Interviewer: The target is a bacterial cytidine deaminase: MIVPVDSLPPEHRELIQRALGVRAHAYAPYSNFWVGAALRTESGAIYTGSNVENASYGLSICAEVASLTAASSAGDRKVRAIAIVGGPKDAEGPLITPCGRCRQFISEFAQADGHDVLVLLADTAGRSASQHSISELLPGAFQLLGK

The starting minibinder is: VKVYNVPEESKKIVEDLIELLEKQGIKVLEASYQLRKLEDGTTNHAVDFFTKKGWVEFILKLDKDGNLLEVEIYGNLKGEKLVDMDFSHIRFIR

Modelled complex:
């Protein structure tokens, strides 16, 4: 369900604003599609990332993964929420959904921690959002059985 | 099937890929599409499919005239060998 960003709790609004801010730093010379992501961990810390395109398209790094690696590098892996905003460099864009690779990356942290992750999707104007969980977005997520 | 962000010109691509997966016995629950137009006139058509057993992404690269240049396939589907047909030939992700 799409709701106004102003109707969200302050912590969700903050996360969306951080995703909007970091989106400006995207490296997307091949598509001009700029994505920003901001996640909050159980500690309350926020980690951000923006997409990094590669000439070998499959090597491109999504904003969500960038934010997850930043959190992991800080040793802070109990991810609780992630906000994602993306769209063309020069135009306003609607809510976007994460690609399958990014859903799987988010799910990896959720599975390791045993805690679902809230996924906030917002438009590039920062006015409208939707709330999901990663278990809802990727119900068949891959995991290694018995490990 | 919930289908997101598919322009009219790309509907056939998404439908054909859904049919391919369903002929393999894989029920598609959600499909989403992202079109990227590159500065050299090529287009990338990234189609993500979500199922009860996981996900698969097809990235189709077409030239400015609409000819298929390459296909990249990513994903993981539990208990399925999607494709004896060709995930192993491109970049197989189990």
């Amino acid at each position: 369900m799409i709701v106004p960003v102003d109707s969200l709790p302050p912590e969700h609004r903050e996360l969306i604003q951080r995703a909007l801010g970091v989106r400006a730093h995207a490296y997307a010379p091949y598509s001009n599609f700029w994505v920003g992501a901001a996640l909050r961990t159980e500690s309350g810390a926020i980690y951000t990332g923006s997409n990094v395109e590669n000439a070998s398209y499959g090597l491109s790094i999504c904003a969500e993964v960038a934010s997850l690696t930043a959190a992991s590098s800080a040793g802070d892996r109990k991810v609780r929420a992630i906000a994602i905003v993306g769209g063309p460099k020069d135009a306003e864009g609607p809510l976007i959904t994460p690609c399958g690779r990014c859903r799987q990356f988010i799910s990896e942290f959720a599975q390791a921690d045993g805690h679902d992750v809230l996924v906030l999707l917002a438009d590039t104007a920062g006015r409208s959002a939707s709330q999901h969980s990663i278990s809802e977005l990727l119900p068949g997520a891959f995991q290694l059985l018995g490990k | 099937v919930k289908v997101y962000n598919v322009p009219e010109e790309s509907k056939k691509i998404v439908e054909d890929l859904i049919e391919l997966l369903e002929k393999q016995g894989i029920k598609v629950l959600e499909a989403s599409y992202q079109l990227r137009k590159l500065e050299d006139g090529t287009t990338n058509h990234a189609v993500d499919f979500f199922t009860k057993k996981g996900w698969v992404e097809f990235i189709l690269k077409l030239d400015k005239d609409g000819n298929l240049l390459e296909v990249e396939i990513y994903g993981n589907l539990k208990g399925e060998k999607l494709v004896d047909m060709d995930f192993s030939h491109i970049r197989f992700i189990r």

Designer: Every structure and every effect on binding here is a computed prediction, not a measurement.

Interviewer: The first candidate is R36Y. In the binder's second strand, Arg36 lies against target Ser31 and forms a salt bridge with Glu53. How does tyrosine fare?

Designer: It ranks better and becomes the current lead. Tyr36 nestles among target Tyr30, Ser31, Glu53 and Tyr57 and hydrogen-bonds to Ser60. Binder Leu38 also reaches target Ala55, while binder Trp55 loses a hydrogen bond to target Gln104. The ring's broad packing probably outweighs the lost salt bridge.

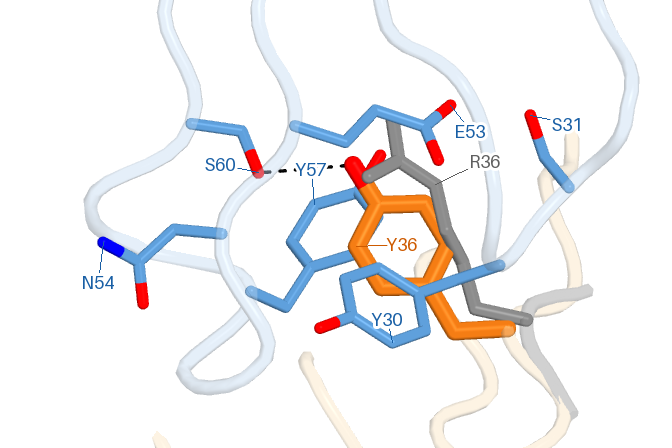
R36Y, with the old side chain overlaid in gray, the new one in orange, and target residues including Tyr30, Glu53, Tyr57 and Ser60 in blue. Here and below, any dashes link polar atoms that lie close in one sampled model; the description keeps to bonds found in a majority of the models.

Interviewer: What about K52H? Binder Lys52, in a loop, only grazes target Pro139 and Gly140.

Designer: Predicted affinity is lower, so Lys52 stays. Histidine makes no lasting target contact, although binder Trp55 regains its hydrogen bond to target Gln104. The contacts don't readily explain the decline.

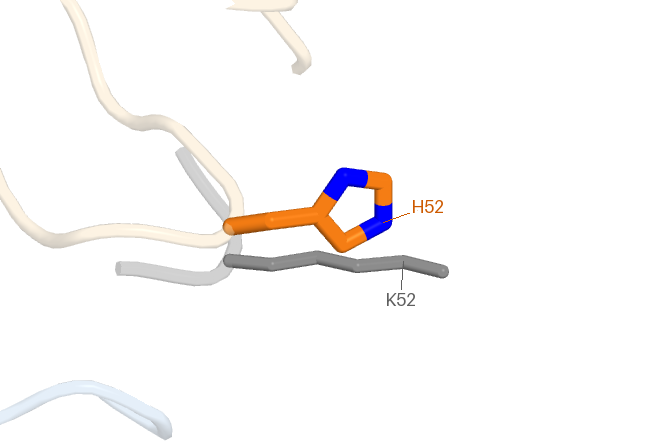
K52H, with no target residue near enough to draw.

Interviewer: And E30D with K52R? Binder Glu30, in the second strand, pairs with target Arg103 and hydrogen-bonds to Thr97, while binder Lys52 skims the target.

Designer: The pair is inferior by the score and is dropped. Asp30 keeps the salt bridge but not the hydrogen bond, Arg52 remains peripheral, and binder Asn44 loses its packing against target Tyr57. Aspartate's shorter reach may matter, but neither replacement can be blamed alone.

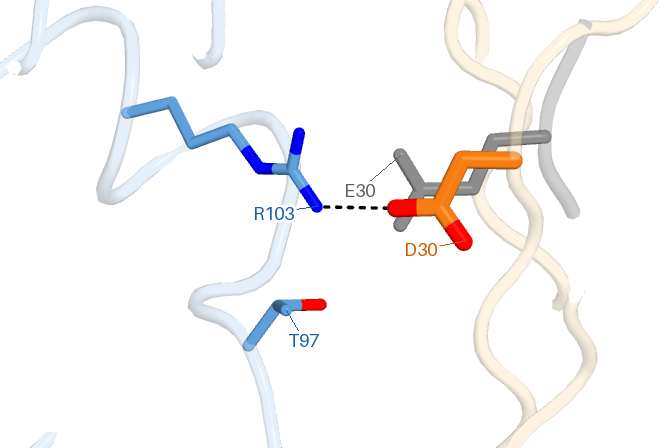
E30D beside target Thr97 and Arg103.

Interviewer: In the binder's third strand, Phe50 rests on target Cys99, Gly100 and Arg103. What does F50I do?

Designer: It is predicted to improve binding and joins the current lead. Ile50 sits against target Arg103 and Leu138. A compact, branched hydrophobic side chain may fit beside this target helix more comfortably than a ring.

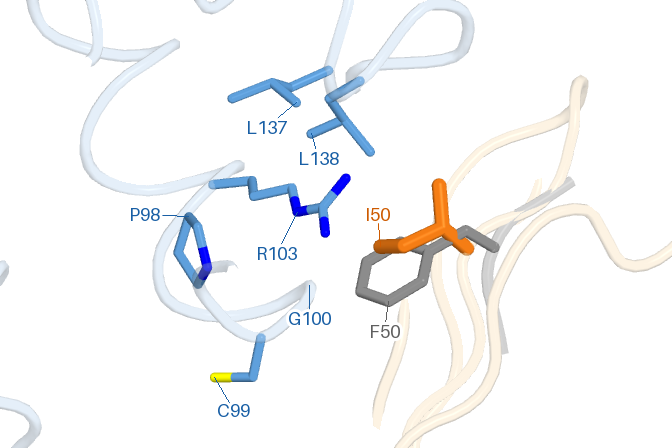
F50I among target Cys99, Gly100, Arg103 and Leu138.

Interviewer: How about E30A, where binder Glu30 has its salt bridge to target Arg103?

Designer: It ranks worse, and glutamate stays. Ala30 has no stable contact with the target, which suggests that the charge pair contributes to the interface.

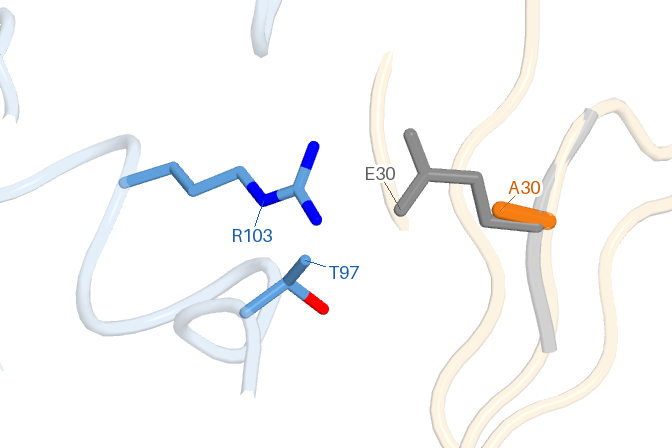
E30A near target Thr97 and Arg103.

Interviewer: Binder Tyr36 touches target Tyr30, Ser31, Glu53, Tyr57 and Ser60. What happens with Y36K?

Designer: Predicted affinity is far lower, so the current lead stands. Lysine reaches the same partners, so those alone don't explain it. Elsewhere, binder Gln34 and Asn44 lose packing against target Phe33 and Tyr57 respectively, while binder Glu57 gains a hydrogen bond to that tyrosine. Since arginine also trails tyrosine here, this patch probably prefers a rigid ring to a flexible, positively charged chain.

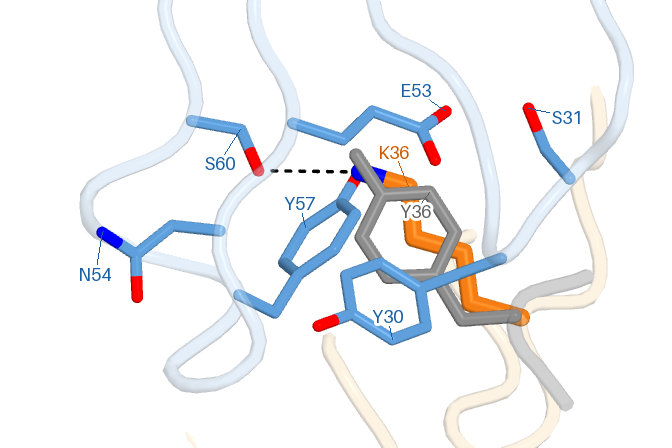
Y36K among target Tyr30, Ser31, Glu53, Tyr57 and Ser60.

Interviewer: Consider A46G with Y74E. Binder Ala46, in the third strand, lies against target Tyr57, and binder Tyr74, in the fifth, brushes target Gly58 and Arg101.

Designer: This candidate is superior by the score, and both replacements carry forward. Gly46 scarcely meets target Tyr57, while Glu74 forms a salt bridge with target Arg101. Binder Glu57 gives up its own bridge to that arginine and hydrogen-bonds to target Tyr57. The rearranged polar contacts may help, as may the room glycine leaves, but their effects can't be separated.

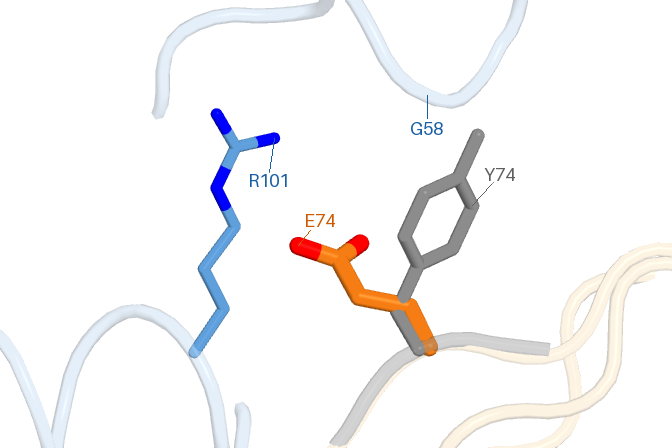
Y74E beside target Gly58 and Arg101.

Interviewer: In the current lead, binder Ile50 leans on target Arg103. What does I50Y give?

Designer: It is predicted to be strongly deleterious and is discarded. Tyr50 lies against target Leu137, Leu138 and Pro139 instead. Binder Trp55 loses target Leu138, and binder Glu57 its hydrogen bond, though binder Gln34 and Asn44 gain contacts. The bulky ring probably disturbs its neighbors, consistent with isoleucine also outranking phenylalanine.

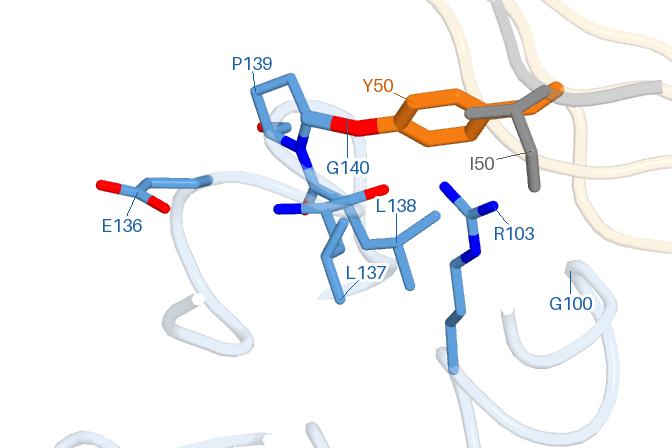
I50Y with target Arg103, Leu137, Leu138 and Pro139.

Interviewer: And N44T? Asn44, in the binder's third strand, sits against target Tyr57.

Designer: It is predicted to be neutral and isn't kept. Thr44 touches the same ring, so either small polar side chain seems to serve.

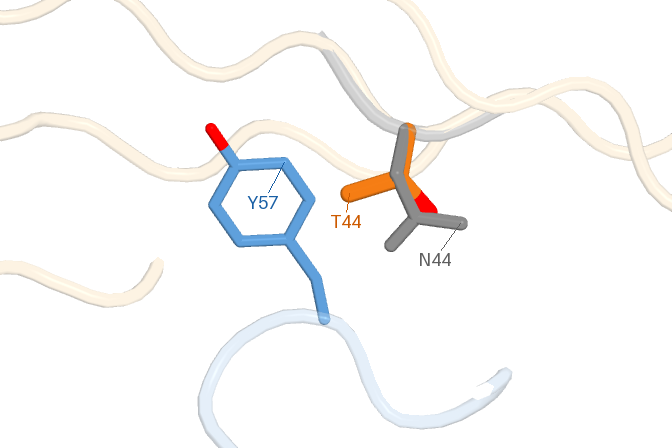
N44T beside target Tyr57.

Interviewer: Binder Asp84 is in a loop with no persistent target contact. How does D84P compare?

Designer: It ranks about the same, leaving the current lead unchanged. Proline doesn't engage the target either, and the loop apparently tolerates its rigidity.

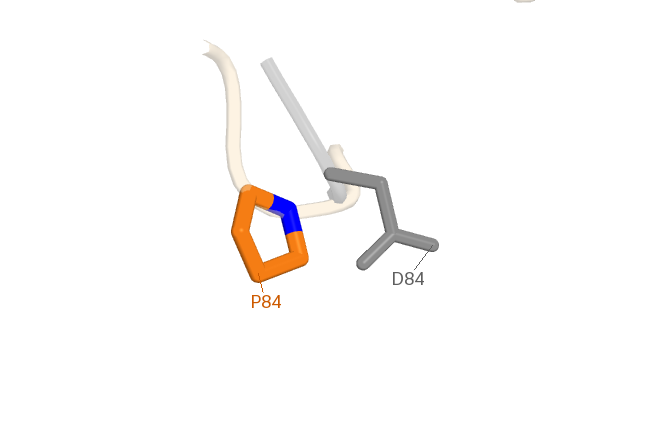
D84P, with no target residue within drawing range.

Interviewer: What of Y4Q with K53R? Tyr4, in the binder's first strand, rests on target Thr97, and binder loop residue Lys53 grazes target Gly140.

Designer: Predicted affinity is essentially unchanged, and neither is adopted. Gln4 meets target Ile96 and hydrogen-bonds to both the backbone and side chain of Thr97, while Arg53 stays marginal. The new hydrogen bonds may simply offset the lost ring packing.

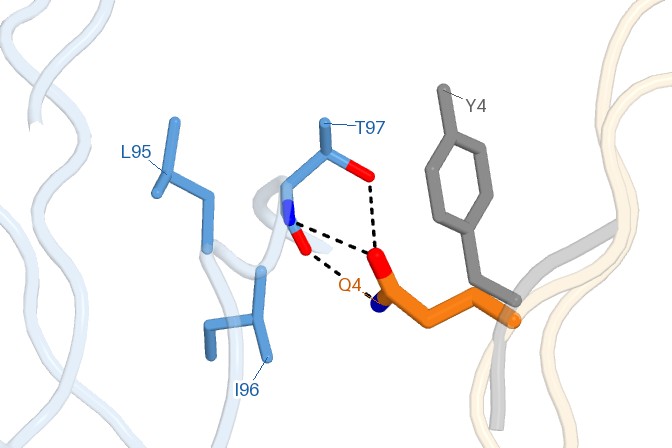
Y4Q near target Leu95, Ile96 and Thr97.

Interviewer: Leu38, in the binder's second strand, contacts target Tyr30. What about L38F?

Designer: It is level by the score, so leucine remains. Phe38 keeps target Tyr30 and adds Ala55. Leucine seemingly supplies enough hydrophobic surface already.

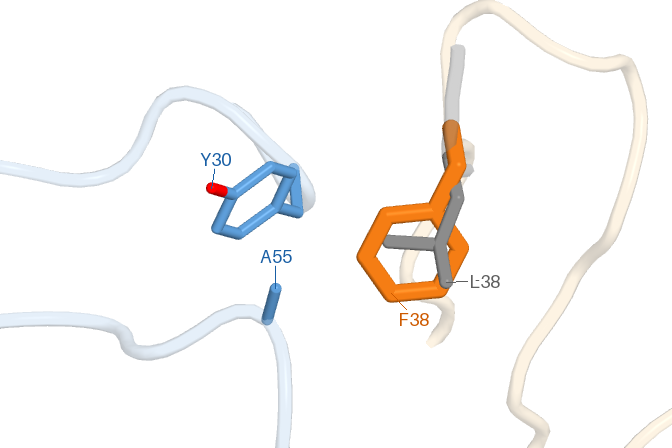
L38F with target Tyr30 and Ala55.

Interviewer: On the same strand, binder Leu35 lightly brushes target Tyr30 and Ser31. And L35R?

Designer: It ranks alongside the current lead and isn't retained. Arg35 makes the same glancing contacts, probably too slight for its charge to matter.

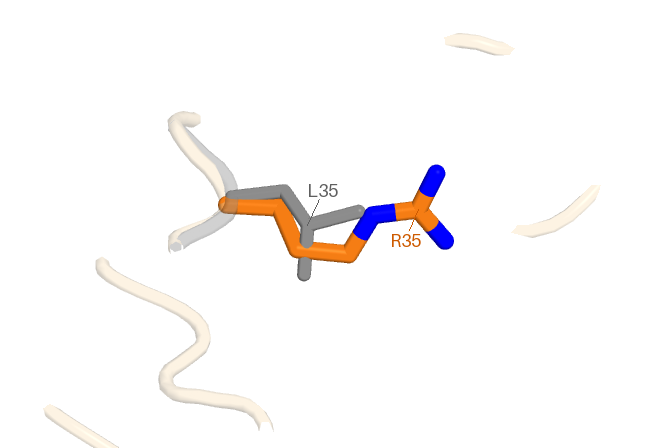
L35R, with no target residue close enough to show.

Interviewer: What does E30K do, given binder Glu30's pairing with target Arg103?

Designer: It is predicted to impair binding severely, so Glu30 stays. Lys30 hydrogen-bonds to target Thr97 but puts a positive charge beside Arg103. Binder Tyr4 loses its packing and Glu57 its hydrogen bond, while binder Asn44 gains one to the backbone of target Ala55. Repulsion probably adds to the cost of the missing salt bridge.

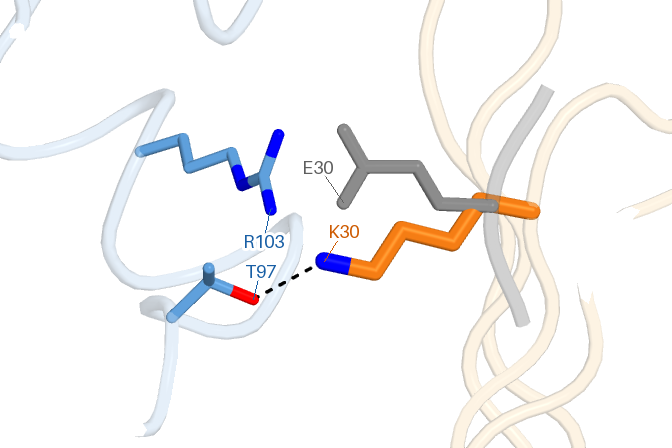
E30K next to target Thr97 and Arg103.

Interviewer: How about G46Y with I59F? Binder Gly46 hardly touches target Tyr57, while Ile59, in the binder's fourth strand, lies against it.

Designer: The pair ranks far worse and is dropped. Tyr46 meets target Tyr57, but Phe59 has no steady contact, and binder Asn44 leaves that ring. Binder Lys37 and Leu38 lose their backbone hydrogen bond and packing, respectively, with target Tyr30, although binder Glu57 regains its bridge to target Arg101. Two added rings may crowd the space around target Tyr57, though neither is tested alone.

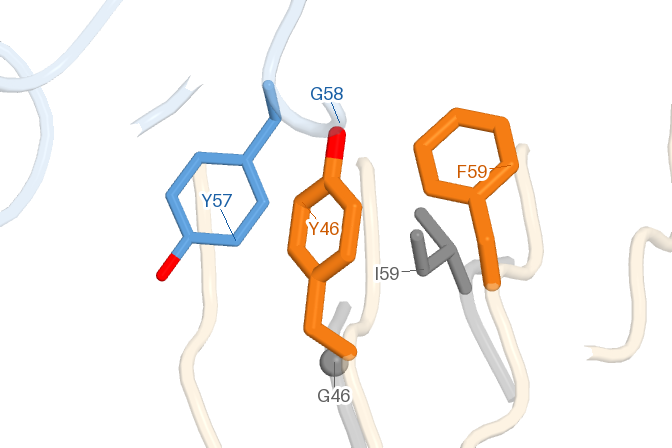
G46Y and I59F around target Tyr57 and Gly58.

Interviewer: Which design is best overall?

Designer: The one carrying R36Y, A46G, F50I and Y74E, which ranks far better than the start and has a confidently predicted interface: VKVYNVPEESKKIVEDLIELLEKQGIKVLEASYQLYKLEDGTTNHGVDFITKKGWVEFILKLDKDGNLLEVEIEGNLKGEKLVDMDFSHIRFIR

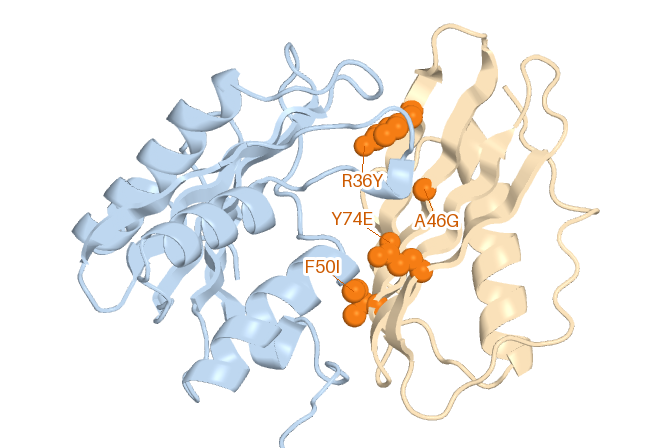
The final complex, with the target in pale blue, the binder in pale orange and the changed side chains as orange spheres.

Interviewer: What does this target want from a binder?

Designer: The predictions favor tyrosine at binder position 36, against target Tyr30 and Tyr57, and a compact hydrophobic residue such as isoleucine at 50. They favor acids facing the target's arginines: Glu30 for Arg103 and, at least together with Gly46, Glu74 for Arg101.

The modelled interface also uses binder Asp48 at target Cys99 and Gly100, binder Trp55 against the Gly100 to Gln104 helical stretch, and binder Asn76 at target Phe142, though none is varied. Binder Asn44, Glu57 and Ile59 surround target Tyr57, and binder Lys37 pairs its backbone with target Tyr30.

On the binder, the predictions disfavor alanine and especially lysine at 30, flexible positive side chains at 36, aromatic rings at 50, and rings at 46 and 59 together.